# Editing a minibinder against a Hymenobacter CBM-cenC protein

A tryptophan on a β-strand lay at the heart of the binding site on the target, a CBM-cenC domain-containing protein from Hymenobacter. Aromatic side chains surrounded it, with charged ones around the rim. All structures and outcomes were computed rather than measured, with changes in binding reflecting how a structure predictor rated each interface.

Target sequence: MKPLSLFAAVAFVTTLGSCSKDSSANLPEGTVTYNNFENVQGWGGANEPSVTTERAHSGKYSVITKPELDFGYTYVNTLGQMTGGKPKKITVSGWAWVPDKDANAALVVDIKHSPANGSQVFYGLLEMGRNVKKFGDWQEVNKTFDLPDSIASGNLCKVYMWRGSSPRPVYLDDVSIKIEK

Starting binder, 65 residues: QRRLRRNFDALARRSGITPEAADFVARSFRRALAAARGSDEALDRIRAVFEFHFGDDEELFPEDV

In silico complex, binder last:
Amino acid sequence: MKPLSLFAAVAFVTTLGSCSKDSSANLPEGTVTYNNFENVQGWGGANEPSVTTERAHSGKYSVITKPELDFGYTYVNTLGQMTGGKPKKITVSGWAWVPDKDANAALVVDIKHSPANGSQVFYGLLEMGRNVKKFGDWQEVNKTFDLPDSIASGNLCKVYMWRGSSPRPVYLDDVSIKIEK
Amino acid sequence: QRRLRRNFDALARRSGITPEAADFVARSFRRALAAARGSDEALDRIRAVFEFHFGDDEELFPEDV
Repeated sequence: MKPLSLFAAVAFVTTLGSCSKDSSANLPEGTVTYNNFENVQGWGGANEPSVTTERAHSGKYSVITKPELDFGYTYVNTLGQMTGGKPKKITVSGWAWVPDKDANAALVVDIKHSPANGSQVFYGLLEMGRNVKKFGDWQEVNKTFDLPDSIASGNLCKVYMWRGSSPRPVYLDDVSIKIEK
Repeated sequence: QRRLRRNFDALARRSGITPEAADFVARSFRRALAAARGSDEALDRIRAVFEFHFGDDEELFPEDV
């Protein structure tokens, strides 16, 4: 019990995790994780520098990329820990705030051979600037990727926000990851 | 550097990378290299971004660039 509660991450999770869990109860079948960034211990650590209060889709916090900050919050886990069976598809979704047509960011799905071997098995992304229907407003975006037959349970899956070369800040909130078999 | 630009374009065509990702990666690194204008500090930042995505690849991103 205690090791699992520590594994479940965290003093932070006691307040924000309950809200996230309640919100995730209405998520599509196969949802692996949901993050509204109210739990600062989510997605790669407690003090992720990309967490901001400048704007949010839900709650107080979202994540930002900007010219000074190339990466947002990162989800990291092995495929075997994310799902019990071999996945065929992964869907990432979230709410994006893109200020104008010159701004962009990507929500990256990066699957490496293992924690110790960073060779790529799969690399795909959702280009947020091409997927929002309006600029200067929160817009839901999502993308489904077909995974190669060569994936294995030991593969390390990373999902993160990347600025690319955008000269303007972009915000992301309420991120979910879904696995389909 | 011109070798780095060519190397980034080639990386975007490696197996396992979707066509949409390859295009975005190539555009992003090309723009970053152009904006760097040969600055060592800017090149170090570009290398760190590359390593985050693809790890340490001495053939594609040699130390003496």

The binder's second and third helices covered that tryptophan, W162, and the target's F71, Y123 and Y160. In a binder loop, G16 and T18 made backbone hydrogen bonds with Y123. Each step edited the running best, initially this design.

## Step 1: V49→A and E58→Y

V49, in the third helix, rested against the target's D70, F71 and W162, while loop residue E58 had no lasting contact. The double edit underperformed in silico. A49 reached only F71 and Y58 stayed unengaged, although binder D57 gained a hydrogen bond to target S119. Lost packing was a plausible cause, but neither edit was tested alone.

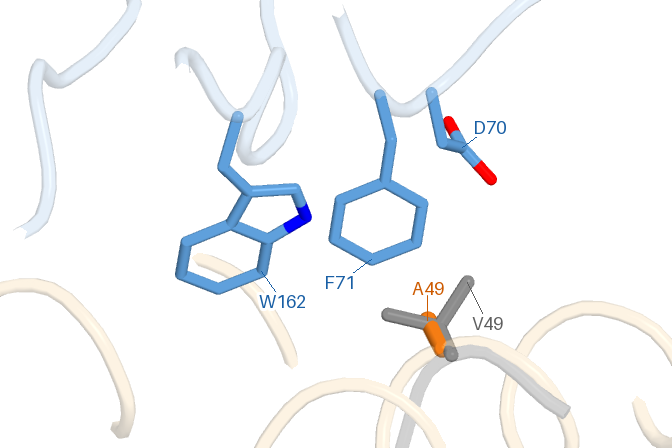
V49→A beside target D70, F71 and W162, with the old side chain gray, the new one orange and target residues blue. In every panel, a dashed line is a polar contact in that particular model; the text goes by what most predictions agree on, which may be fewer bonds.

## Step 2: A21→T

In the second helix, A21 faced the target strand at Y123, G124 and L125. Threonine here was expected to hurt. It kept those contacts and added a hydrogen bond to the L125 backbone, but its branched side chain probably fitted poorly so near the strand.

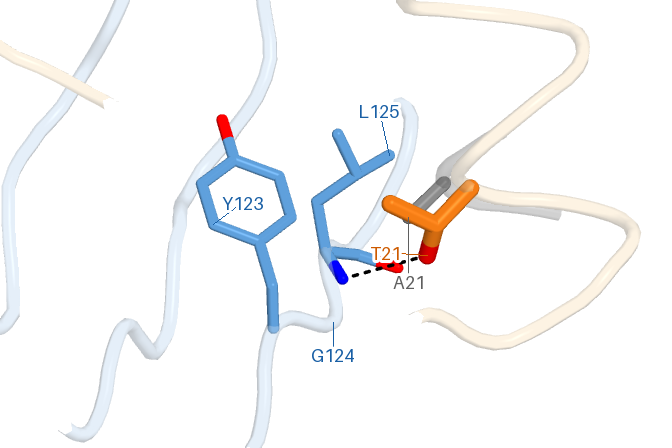
A21→T with target Y123, G124 and L125.

## Step 3: F54→Q

F54, in the third helix, leaned on the target's Q120 and Y123. The glutamine variant performed about as well in silico and was not kept. Q54 only grazed target K112 and G118, the binder shifted, and its H53 lost contact with Y160 and a hydrogen bond to Q120. The phenyl ring apparently influenced positioning more than predicted binding.

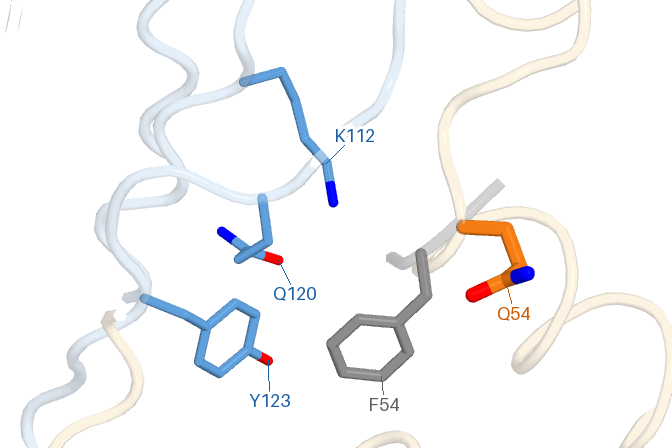
F54→Q with target K112, Q120 and Y123.

## Step 4: V49→Y

Tyrosine replaced the valine that met the target's D70, F71 and W162. The result was expected to be a weaker binder. Y49 hydrogen-bonded to D70 and still touched F71 but missed W162, and binder R45 and H53 lost hydrogen bonds to target P67 and Q120, respectively. The ring may have been too bulky for this spot.

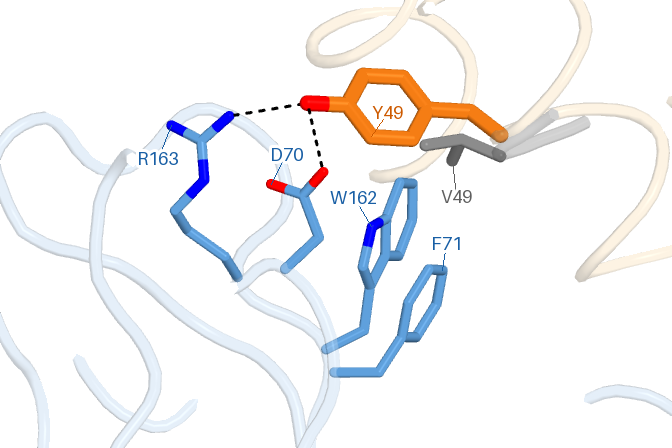
V49→Y among target D70, F71, W162 and R163.

## Step 5: E20→D

E20, in the second helix, just brushed the target's L125 and K143. Shortening it left predicted binding essentially unchanged, so glutamate stayed. D20 formed a salt bridge with K143, but ion pairs at a rim compete with water, which may explain the lack of benefit.

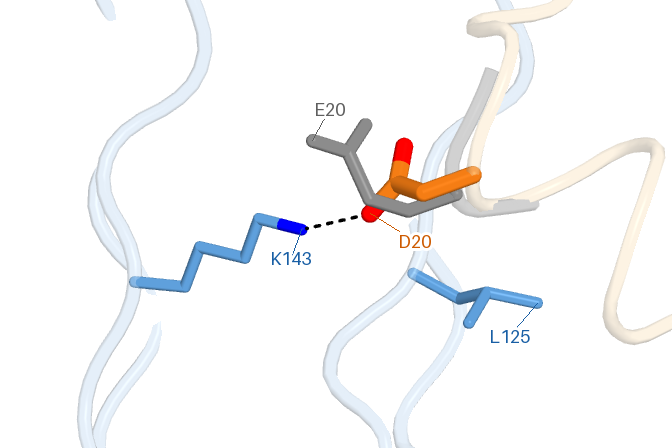
E20→D near target L125 and K143.

## Step 6: H53→W

From the third helix, H53 nestled among the target's F71, Y123, Y160 and W162. It hydrogen-bonded to both tyrosines and, through its backbone, to target K112 and Q120. Tryptophan underperformed the running best in silico. W53 retained only packing against Y123, and binder F54 lost its contacts too. The larger ring likely could not reproduce histidine's fit or hydrogen-bond geometry.

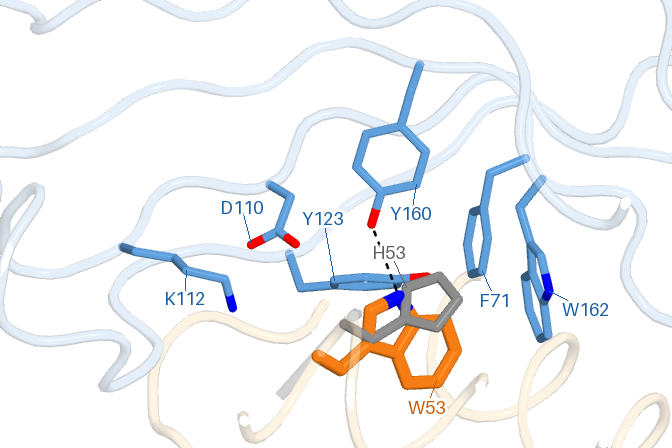
H53→W amid target F71, K112, Y123, Y160 and W162.

## Step 7: A21→I

Isoleucine took the place of the alanine lying against target Y123, G124 and L125. This variant was expected to be a far weaker binder. I21 touched the same residues, but binder G16 and T18 lost their backbone hydrogen bonds to Y123, and T18 came away from target F122. Together with the threonine result, this suggested that close approach to the strand required a very small side chain.

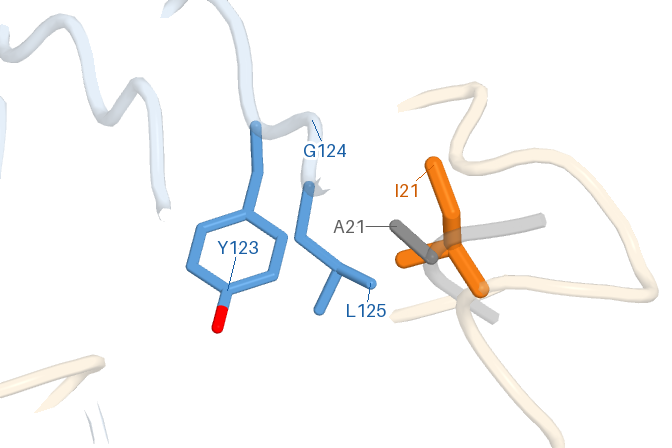
A21→I against target Y123, G124 and L125.

## Step 8: F24→R

F24, in the second helix, spread across the target's N104, A105, A106, L125, E127, W162 and G164. The switch to arginine was expected to hurt. R24 kept touching L125, formed a salt bridge with E127 and hydrogen-bonded to the target backbone at N104 and R163. These polar gains probably could not repay the lost packing against W162 and its small neighbors.

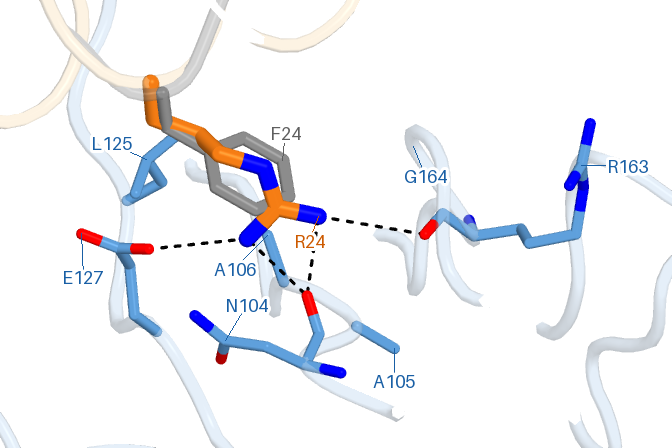
F24→R with target N104, A106, L125, E127 and R163.

## Step 9: V49→W

The valine next to target D70, F71 and W162 became tryptophan. In silico, the variant underperformed. W49 kept all those partners and hydrogen-bonded to D70, yet binder H53 and F54 lost their links to target Q120. As with tyrosine, extra bulk may have disturbed the seating of the third helix.

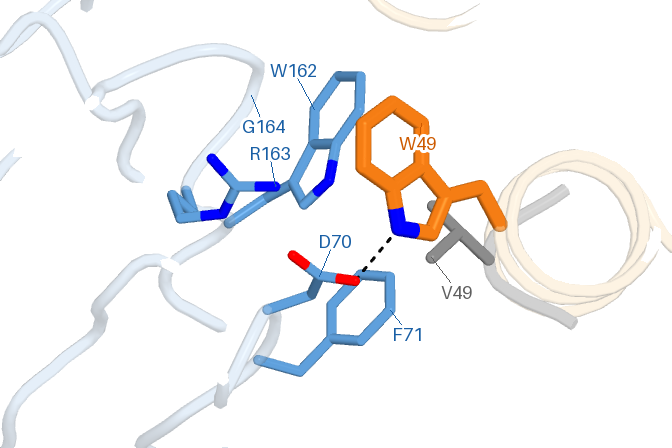
V49→W with target D70, F71, W162, R163 and G164.

## Step 10: R45→Y

R45, in the third helix, formed a salt bridge with target D70 and a hydrogen bond to the P67 backbone, while sitting near the target's like-charged R163. Tyrosine was expected to make a weaker binder. Y45 hydrogen-bonded to D70 and R163, but the salt bridge and P67 bond vanished, as did binder V49's contact with D70 and H53's bond to Q120. Pairing with D70 seemed to outweigh any repulsion from R163.

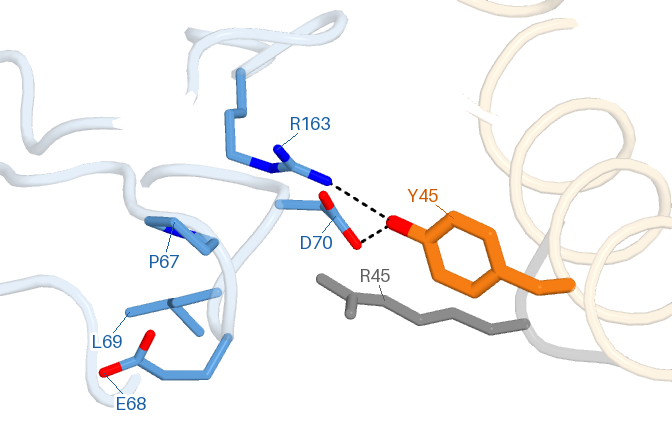
R45→Y beside target P67, E68, L69, D70 and R163.

## Step 11: R14→Y and E51→K

Neither R14 in the first helix nor E51 in the third touched the target consistently. Edited together, they gave a design that outperformed the running best in silico, and both edits were carried forward. Y14 lightly touched target Q120, K51 made no regular contact, and binder H53 lost its hydrogen bond to Q120. These contacts did not explain the gain, and neither edit could be credited alone.

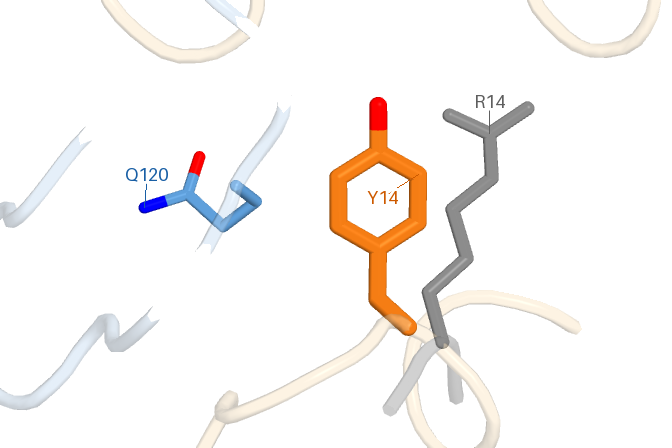
R14→Y near target Q120.

## Step 12: R6→I

R6 lay in a binder loop with no persistent target partner. Isoleucine was expected to help, and it joined the running best. I6 also stayed clear of the target, leaving the improvement unexplained by contacts.

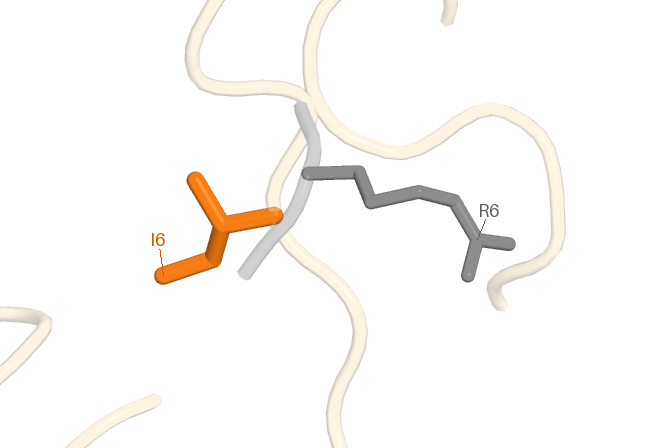
R6→I, with the old binder overlaid on the new pose and no target residue near enough to draw.

## Step 13: D64→E

D64, in the binder's tail, had no stable contact with the target. Lengthening it made no appreciable difference in silico, and the edit was dropped. E64 was equally unengaged and carried the same charge, so the target presumably met much the same surface.

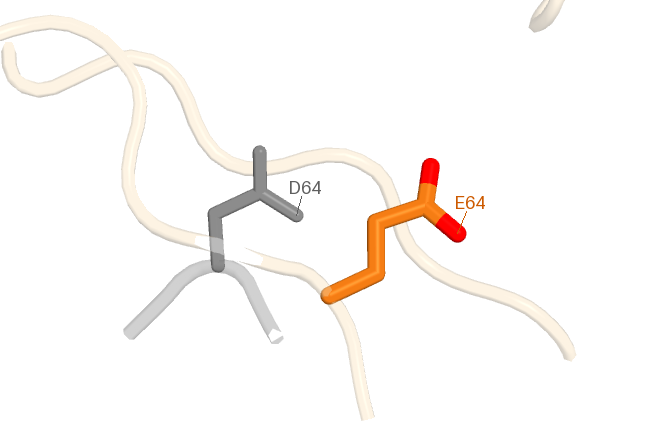
D64→E, with no target residue close enough to show.

## Step 14: R27→Q

R27, in the second helix, formed a salt bridge with target E127 but also lay near the target's positive R130. Glutamine was expected neither to help nor to hurt, so arginine remained. Q27 made no lasting contact, and the loss of an attraction and a repulsion may have roughly canceled out.

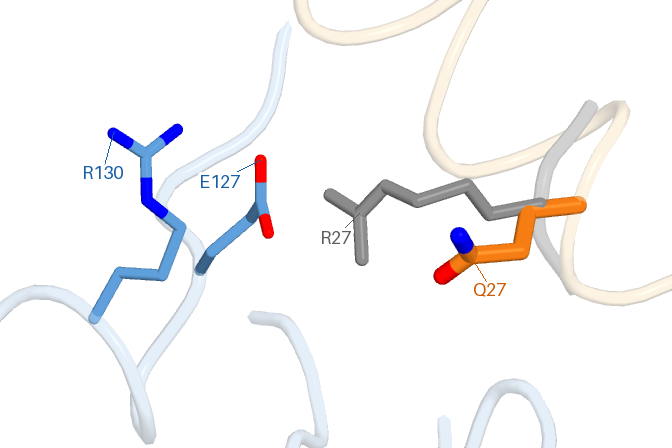
R27→Q with target E127 and R130.

## Step 15: F52→W

In the third helix, F52 lay against the target's F71 and Y160. The tryptophan variant roughly matched the running best in silico and was not adopted. W52 met the same partners, suggesting room for a larger ring but little for it to gain.

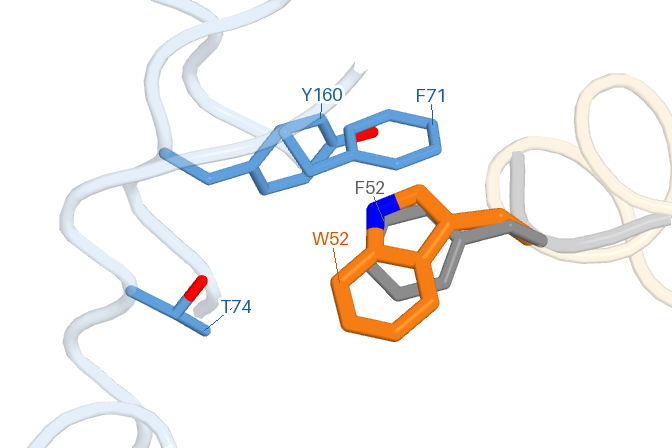
F52→W with target F71, T74 and Y160.

## Step 16: Y14→R and I17→L

In the running best, Y14 now rested on target Q120, and loop residue I17 on target Y123. Predicted binding hardly moved with this pair, and neither edit was retained. R14 let go of Q120, binder H53 and F54 regained contact with it, and L17 still met Y123. Tyrosine at position 14 may therefore have been dispensable, though leucine could have masked its loss.

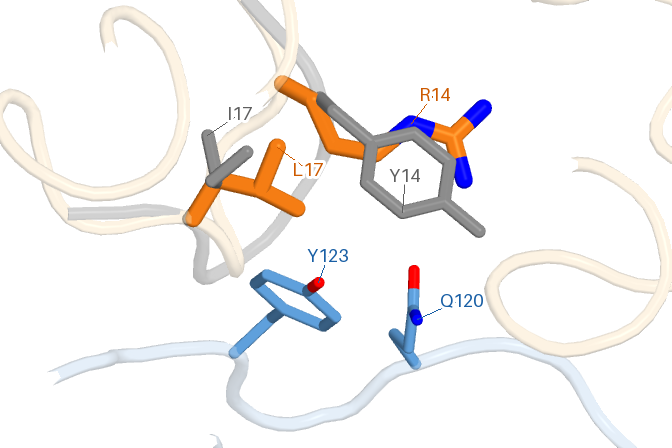
Y14→R and I17→L with target Q120 and Y123.

## Step 17: F29→L and V49→A

F29, in the second helix, touched target W162, as did V49, which also met D70 and F71. Shrinking both was expected to hurt. L29 lost regular contact with the target, and A49 kept only F71. Uncovering W162 was the likely cost, echoing step 1, although each edit's share was unknown.

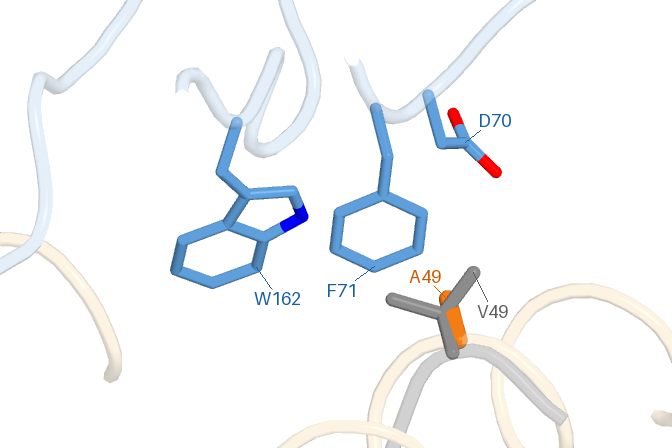
V49→A with target D70, F71 and W162.

## Step 18: R27→Y

Tyrosine replaced the arginine that paired with target E127 close to R130. The variant outperformed the running best in silico and succeeded it. Y27 gave up the salt bridge and only skimmed target S165. Because glutamine had also removed the charge without benefit, relief of repulsion seemed an insufficient reason, and the faint new contact explained little.

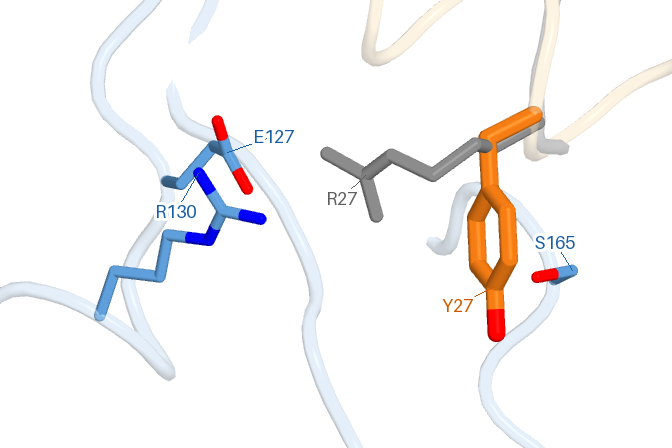
R27→Y with target E127, R130 and S165.

## The design with R6→I, R14→Y, R27→Y and E51→K

The overall best carried these four edits: QRRLRINFDALARYSGITPEAADFVAYSFRRALAAARGSDEALDRIRAVFKFHFGDDEELFPEDV

It was expected to be a far stronger binder than the starting design, and its confidently predicted interface preserved the original core.

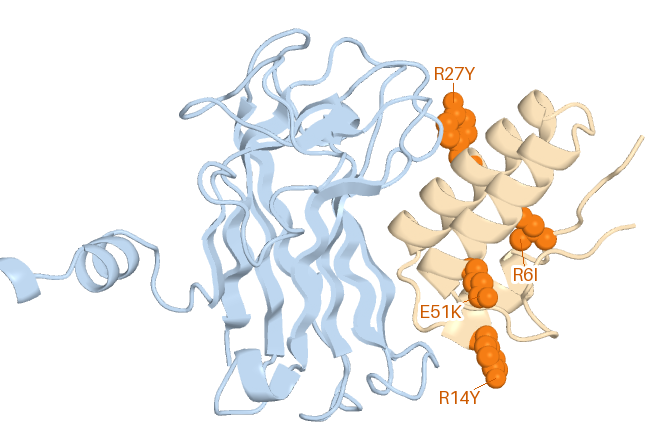
The final complex, with the target pale blue, the binder pale orange and the side chains that differ from the start as orange spheres.

## What this target wanted from a binder

The predictions favored hydrophobic cover over target W162, supplied by binder F24, V25, F29 and V49. Position 49 did best with compact valine, position 53 with a histidine bonded to target Y123 and Y160, and position 45 with an arginine paired to target D70. At position 21 they favored tiny alanine, alongside backbone pairing of binder G16 and T18 with the Y123 strand.

The changes to avoid, by these predictions, were added bulk at binder positions 21, 49 and 53, arginine in place of F24, and trimming F29 and V49 together. New hydrogen bonds did not rescue edits to the core. Positions 20, 52 and 54 tolerated the replacements tried, while every predicted gain came at the rim or beyond it, in a step that exchanged an arginine for tyrosine or isoleucine, for reasons the contacts left open.